Mutating a nanobody against a bacterial (2Fe-2S)-binding protein

The target is a (2Fe-2S)-binding protein from Pseudomonadota, or possibly one domain of it: MRIDRCVCKGRTFAELLALGATMDFDPDLVALATGASLDCGTCRPWLERALRERRPCFEPAVGSHPQGAALLAHFGAGRCG

The starting binder is a 126-residue nanobody: EVQLLESGGGLVQAGDSLRLSCAASGRTDSISSEGWFRQAPGKEREFVAAINVKRLSAYYADSVKGRFTISRDNAKNTVYLQMNSLKPEDTAIYYCAAVSRYGAYLLYSGRYYQYWGQGTQVTVSS

Here is the predicted structure of the unmutated complex.
């Protein structure tokens, strides 16, 4: 599966990384400034990882994650480009 | 639930200083970040400044850097915006905002909600 955005807010990790560079890559400040990870919260752990690792995209296998089927339904299939 | 109460707005002259306050009440231990936005007539609401509640690190929009300072008194659950060297273009309604983490995790994380104050008017005359 491909995880590269906060789906509920339509914000890509690439754009949030660019903004986060001005905010010490702090997910709490990014959330306040942009709305990212608010409300549904499903992207929050991945946004935290994206900011920490400076990575805009993840390709976890569905079977390698305890919530893999739910994550696939939320984020969708695909590959990082 | 988090409630935000703003104070300190008013009419000042260009070059003056003004200090806004935002007192938080309710589930304040869940607040992770706080900040200020502003909205001038006919414009979209824009980010002004933000502070991380635990680290107390602060970030500013380019238009206010060097003139505005955000700070937080964690004992009082109150965030401040010190506005120095005010310009007519700083005229706006200023809104306090807070992000809090709420509830049990869904898919490895809790839910984060943003709360808003009702706004306080700042008017800077030339």
């Amino acid at each position: 599966m491909r995880i590269d955005r906060c789906v509920c807010k339509g914000r890509t990790f690439a754009e949030l990384l660019a903004l986060g560079a001005t905010m010490d890559f702090d997910p709490d400040l990014v959330a306040l400034a942009t709305g990212a990870s608010l409300d549904c919260g499903t992207c929050r752990p991945w946004l935290e990882r994206a900011l920490r690792e400076r990575r805009p995209c993840f390709e976890p296998a569905v079977g390698s994650h305890p919530q893999g089927a739910a994550l696939l339904a939320h984020f969708g299939a695909g590959r990082c480009g | 639930e988090v409630q935000l109460l703003e104070s300190g707005g008013g009419l000042v002259q260009a070059g003056d200083s003004l200090r806004l306050s935002c007192a938080a009440s309710g589930r304040t231990d869940s607040i992770s970040s706080e900040g200020w936005f502003r909205q001038a007539p006919g414009k979209e609401r824009e980010f002004v400044a933000a502070i991380n509640v635990k680290r107390l690190s602060a970030y500013y929009a380019d238009s206010v850097k060097g003139r505005f300072t955000i700070s937080r008194d964690n004992a009082k659950n109150t965030v401040y915006l010190q506005m120095n060297s005010l310009k007519p273009e700083d005229t706006a309604i200023y809104y306090c905002a807070a992000v809090s983490r709420y509830g049990a995790y869904l898919l490895y994380s809790g839910r984060y909600y943003q709360y808003w104050g009702q706004g306080t008017q700042v008017t800077v005359s030339s």

The site combines a hydrophobic patch (target L29, L32, A33 and L38) with nearby acids (target D24, D26, D28 and D39). All three of the nanobody's CDR loops reach it, as do its framework residues F37 and F47. Numbering is sequential along each chain, with no antibody scheme applied.

Every structure and effect here comes from computer prediction, and none has been measured. Each mutation is in the binder, and each mutant is built on and compared with the incumbent, the best design so far.

Binder Y113, in CDR3, rests against target D39. Is Y113P a poorer binder than the incumbent?

Prediction: Yes, far poorer, and it cannot be placed reliably on the target. Proline removes the aromatic ring and constrains the backbone, which may disturb the neighbouring backbone hydrogen bond between binder Y112 and target D39.

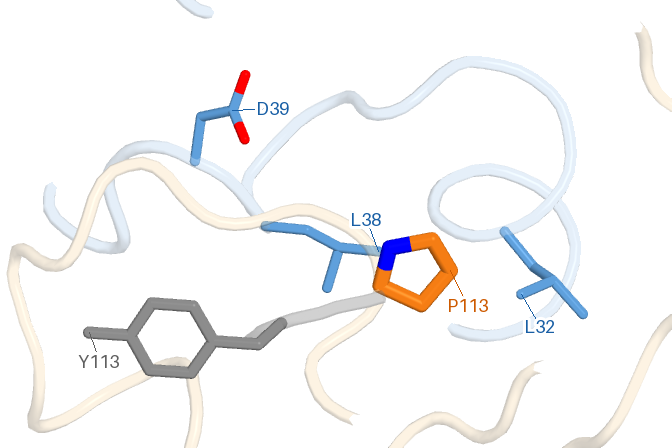
Y113P near target L32, L38 and D39, with the old side chain in gray, the new one in orange and target residues in blue. These views use one predicted model apiece and draw its polar contacts as dashes; the text counts only contacts that most of the models share.

Binder Y108, also in CDR3, lies against target P45 and H65. Does Y108N damage the interface?

Prediction: No, binding likely holds. The asparagine finds no lasting partner, while binder F37 picks up target A33 and binder F47 picks up target M23. The ring seems dispensable, but with no gain the incumbent stays.

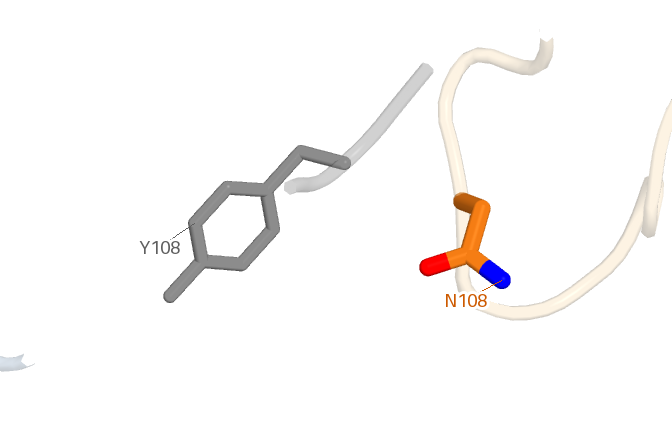
Y108N, with the old binder laid onto the new pose and no target residue close enough to draw.

Binder S32 in CDR1 meets target D28, Y59 in CDR2 covers target T22 and M23, and G110 in CDR3 grazes target G41. Is S32N/Y59L/G110R an improvement or a regression?

Prediction: A large regression, with no dependable binding pose. Losing the broad tyrosine ring could be responsible, as could crowding from an arginine in place of glycine.

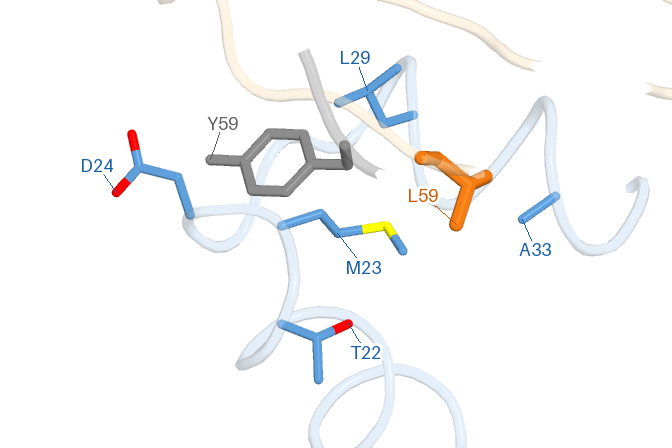
Y59L beside target T22, M23 and D24.

Binder R55 in CDR2 only brushes target D26, Y108 contacts target P45 and H65, and G110 skims target G41. Does R55N/Y108N/G110N bind more poorly than the incumbent?

Prediction: No, about equally, and the incumbent stays. None of the asparagines holds a steady contact, suggesting that these positions contribute little in the starting design.

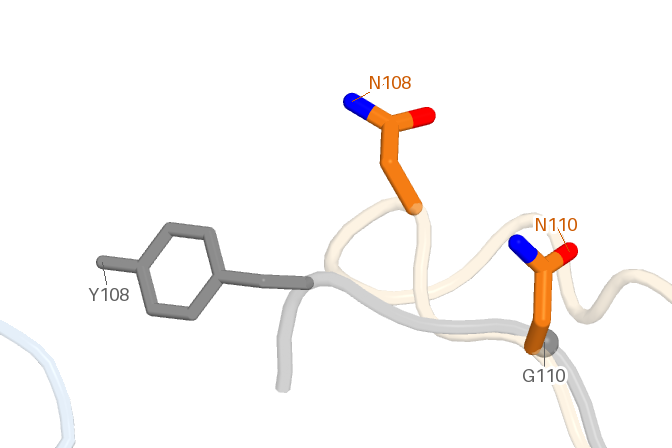
Y108N and G110N, with the old binder laid onto the new pose and no target residue within drawing range.

Binder G35 in CDR1 just reaches target L32, Y59 covers target T22 and M23, and V99 in CDR3 nestles against target L32 and L38. Does G35Y/Y59M/V99I harm the interface?

Prediction: Yes, binding likely suffers badly, and no trustworthy pose emerges. Two mutations add bulk around target L32 and the third removes the Y59 ring, so either crowding or lost packing is plausible.

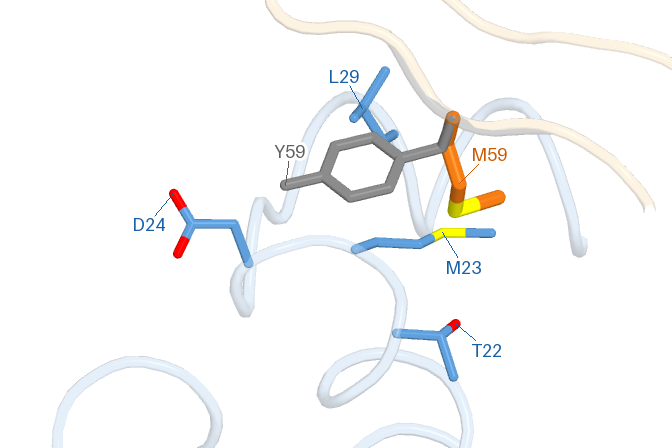
Y59M near target T22, M23 and D24, with the mutant laid onto the earlier design's pose.

Binder N52 in CDR2 hydrogen bonds to target D26, V99 sits against target L32 and L38, and L106 in CDR3 has no regular partner. Is N52S/V99I/L106Y a step forward or back?

Prediction: A step back, with the pose left uncertain. Two working contacts change at once, and the loss cannot be assigned to any one mutation.

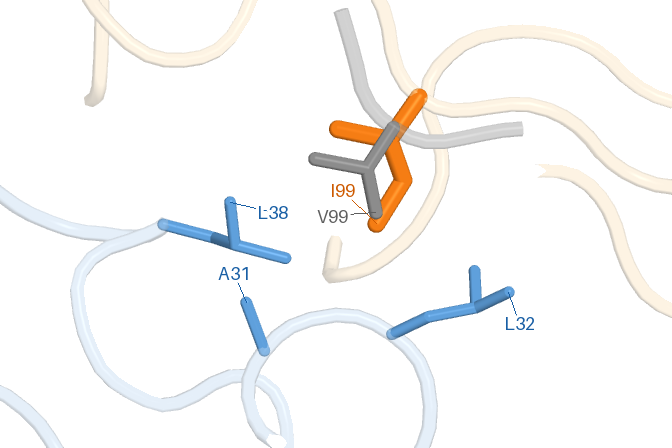
V99I beside target A31, L32 and L38.

Binder N52 bonds to target D26, Y108 contacts target P45 and H65, and S109 in CDR3 lightly touches target R44 and P45. Is N52S/Y108T/S109E a weaker binder?

Prediction: Yes, weaker, and its placement is unreliable. Since Y108 has already been replaced without cost, suspicion leans toward the shorter side chain at 52 or the added acid at 109, though threonine is not cleared.

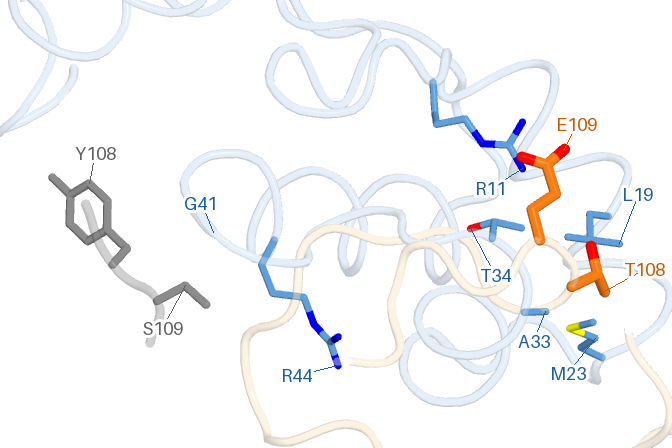
Y108T and S109E with target residues including G41 and R44, the mutant laid onto the earlier design's pose.

Binder I51 in CDR2 grazes target L29, and A97 in CDR3 grazes target L32. Binder Q114, also in CDR3, hydrogen bonds to the backbone of target L32 and leans on target L38. Does I51L/A97V/Q114D damage the interface?

Prediction: No, it likely benefits binding, and this mutant becomes the incumbent. L51 and V97 still make only slight contact. D114 keeps target L38, but loses the hydrogen bond and sits near the like charge of target D39, so the local contacts do not explain the gain.

Elsewhere, binder R55 gains a salt bridge to target D24, binder F37 trades target L32 for A33, and binder S32 eases away from target D28. A small shift in seating may be what helps, but no single mutation can take the credit.

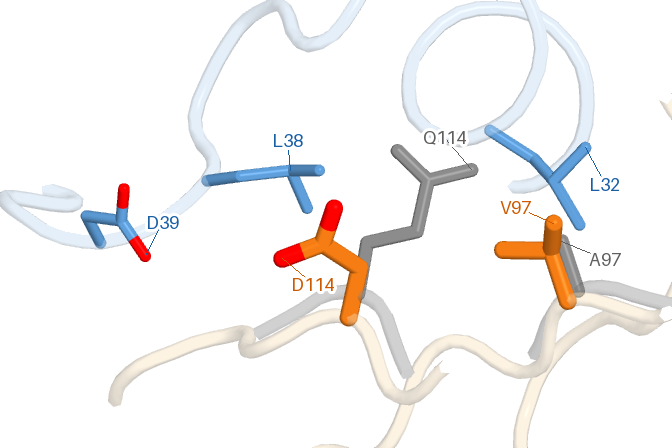
Q114D and A97V near target L32, L38 and D39.

Binder A50, in CDR2, is in faint contact with target L29 and L32. Is A50F an improvement or a regression?

Prediction: A large regression. The ring presses against target D26, D28, L29 and L32. Binder S32 and S33 gain hydrogen bonds to target D28, but S33 loses its bond to that residue's backbone and its contact with target L32, and binder F37 moves from target A33 to L29. The ring probably wedges the surfaces out of their preferred fit, so added contact need not mean better binding.

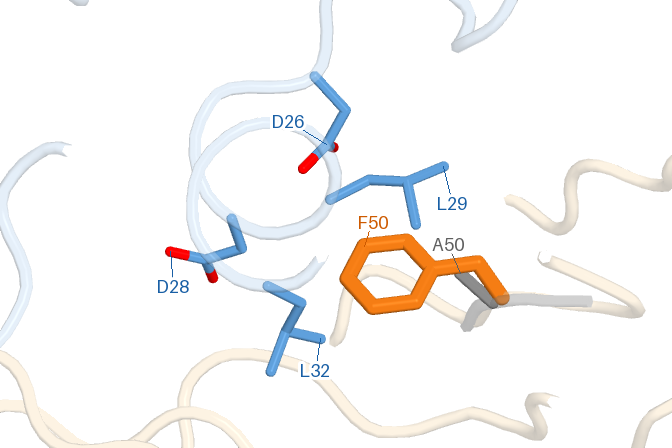
A50F among target D26, D28, L29 and L32, with the old binder laid onto the new pose.

Binder Y112, in CDR3, lies against target R44 and shares a backbone hydrogen bond with target D39. Is Y112D a poorer binder than the incumbent?

Prediction: Yes, much poorer, with no convincing pose. Aspartate might seem a natural partner for arginine, but it gives up the ring's broad surface and brings negative charge near target acids, either of which could explain the loss.

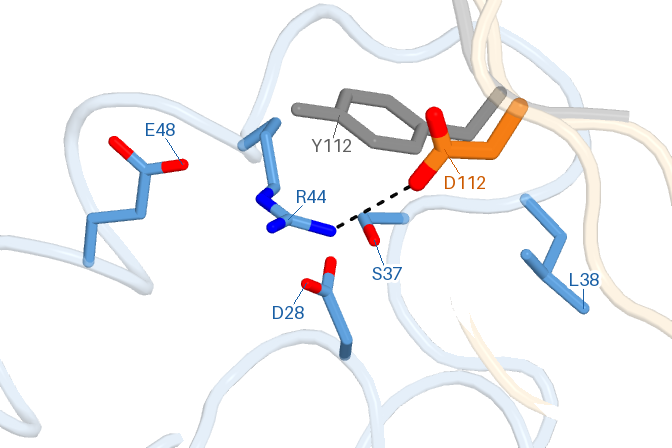
Y112D with target D28, L38, R44 and E48.

In the present incumbent, binder Y108 merely skims target Q67. Does Y108P hurt the interface?

Prediction: No, binding likely holds, and the incumbent stays. Proline makes no steady contact. Unlike position 113, this part of CDR3 tolerates it, probably because it lies at the margin of the interface.

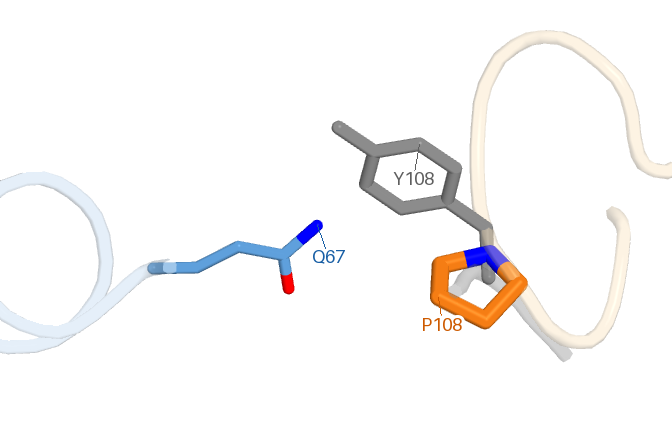
Y108P beside target Q67.

Binder E34 in CDR1 brushes target L32, A50 brushes target L29 and L32, and Y112 holds target D39 and R44. Is E34Y/A50K/Y112L a step forward or back?

Prediction: A long step back, and the pose is in doubt. Positions 50 and 112 have each proved sensitive alone. Lysine against leucines and the missing tyrosine ring are both plausible causes, and E34Y may add crowding.

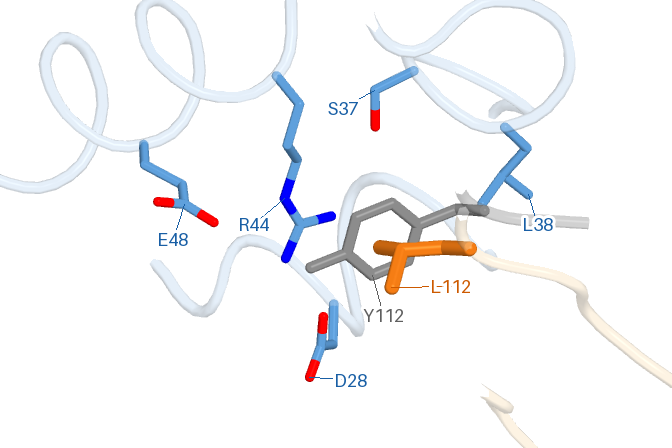
Y112L with target D28, L38, R44 and E48.

Binder R55 now forms salt bridges with target D24 and D26. Binder R111, in CDR3, touches target C40 and hydrogen bonds to its backbone, while Y112 holds target D39 and R44. Does R55Y/R111Y/Y112M bind less well?

Prediction: Yes, far less well. Y55 has no lasting contact, and Y111 only grazes target D39 and G41. M112 keeps the backbone bond but meets target L38 instead of R44. Removing two positive charges facing an acidic site probably hurts, and the lost ring may too.

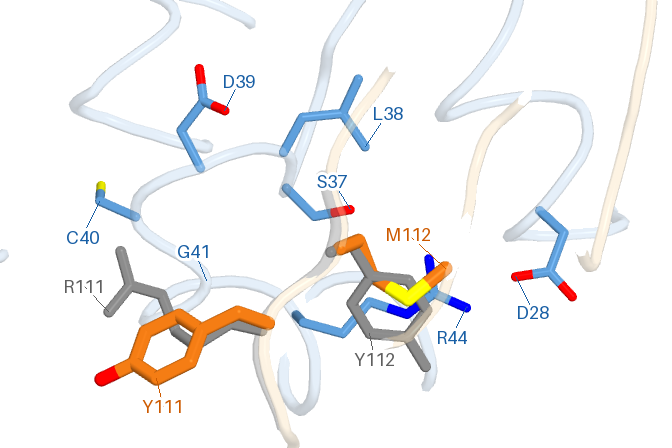
Y112M and R111Y around target L38, D39, C40, G41 and R44.

Binder S32 is now in slight contact with target D28, R55 pairs with target D24 and D26, and V99 meets target L32 and L38. Does S32A/R55Y/V99I damage the interface?

Prediction: Yes, binding likely suffers. A32 settles against target D28 and I99 keeps both leucines, but Y55 is left without a partner. The lost salt bridges are the most visible explanation. R55N was tolerated earlier, but in a design where the arginine had yet to form them.

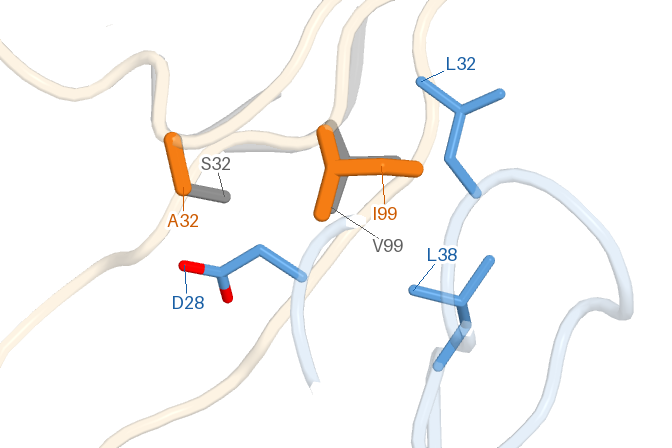
V99I and S32A beside target D28, L32 and L38.

Binder S32 still only skims target D28. Is S32V an improvement or a regression?

Prediction: An improvement, and it becomes the incumbent. Valine fits against target D28. Binder F37 and A50 close on target L32 and binder F47 reaches target M23, although binder S33 loses target L32 and binder N52 loses target L29. The branched side chain probably fills a gap beside the aspartate and helps seat the hydrophobic face.

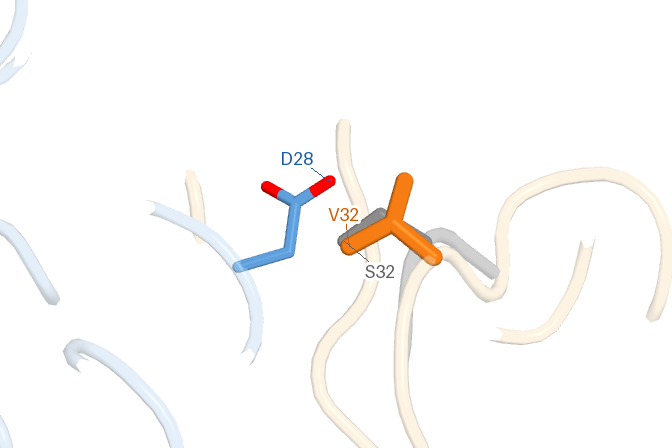
S32V beside target D28.

Binder A50 now rests on target L32, L51 grazes target L29, and L107 in CDR3 has no regular contact. Is A50E/L51E/L107I a poorer binder than the incumbent?

Prediction: Yes, far poorer, with no reliable pose. Glutamates are likely a bad match for leucines ringed by aspartates. Position 51 also usually points into a nanobody's core, where charge could upset the fold.

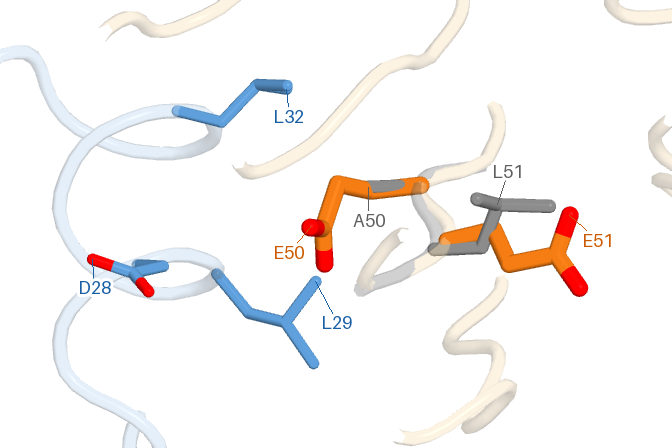
A50E and L51E near target D28, L29 and L32, with the mutant laid onto the earlier design's pose.

Binder N52 bonds to target D26, V99 meets target L32 and L38, and R111 now only brushes target D39 and C40. Does N52S/V99I/R111K harm the interface?

Prediction: Yes, binding likely suffers. All three replacements keep their predecessors' contacts, and S52 adds target L29. Binder Y112 gains target L38 while binder F47 loses target M23, so the contacts offer no clear explanation. Every mutant carrying N52S or V99I fares worse, but neither is tested alone.

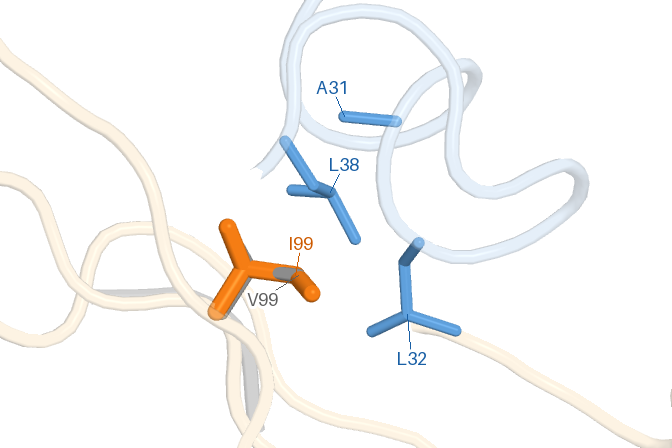
V99I next to target A31, L32 and L38.

The best design overall carries S32V/I51L/A97V/Q114D. It is predicted to bind far better than the start, with moderate confidence in the modelled interface. Its sequence is: EVQLLESGGGLVQAGDSLRLSCAASGRTDSIVSEGWFRQAPGKEREFVAALNVKRLSAYYADSVKGRFTISRDNAKNTVYLQMNSLKPEDTAIYYCVAVSRYGAYLLYSGRYYDYWGQGTQVTVSS

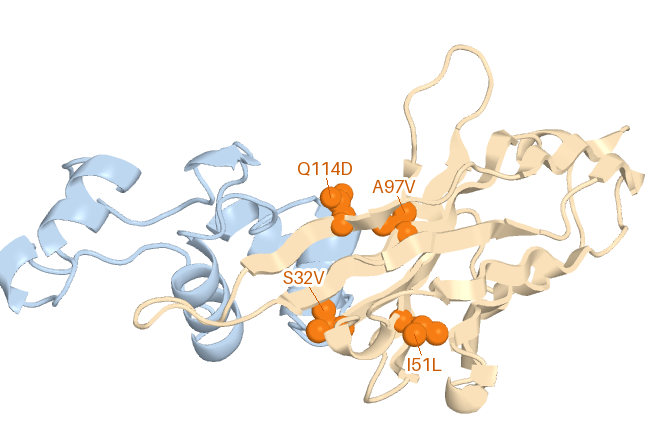
The final complex, with the target in pale blue, the binder in pale orange and the side chains that differ from the start as orange spheres.

For this target, the predictions favor a close hydrophobic fit around its L32, supplied by binder F37, F47, V99 and a small residue at 50. Along the acidic rim, they favor valine at binder 32 and a hydrogen-bonding S33 against target D28, with binder N52 bonding to target D26 and binder R55 pairing with target D24 and D26. Binder Y59 covers target T22 and M23, though its importance is inferred only from combined mutations.

In CDR3, the predictions favor keeping Y112 and Y113, which meet target D39 through backbone and side chain respectively, with Y112 also lying against target R44. Binder S109 adds a hydrogen bond to target E48, and position 108 accepts asparagine or proline. L51, V97 and D114 are supported only as a set.

The changes to avoid are bulk at binder 50, aspartate at 112 and proline at 113. On less direct evidence, the predictions also disfavor charge at 50 or 51, the loss of R55 once it is salt-bridged, and the seemingly mild swaps N52S and V99I.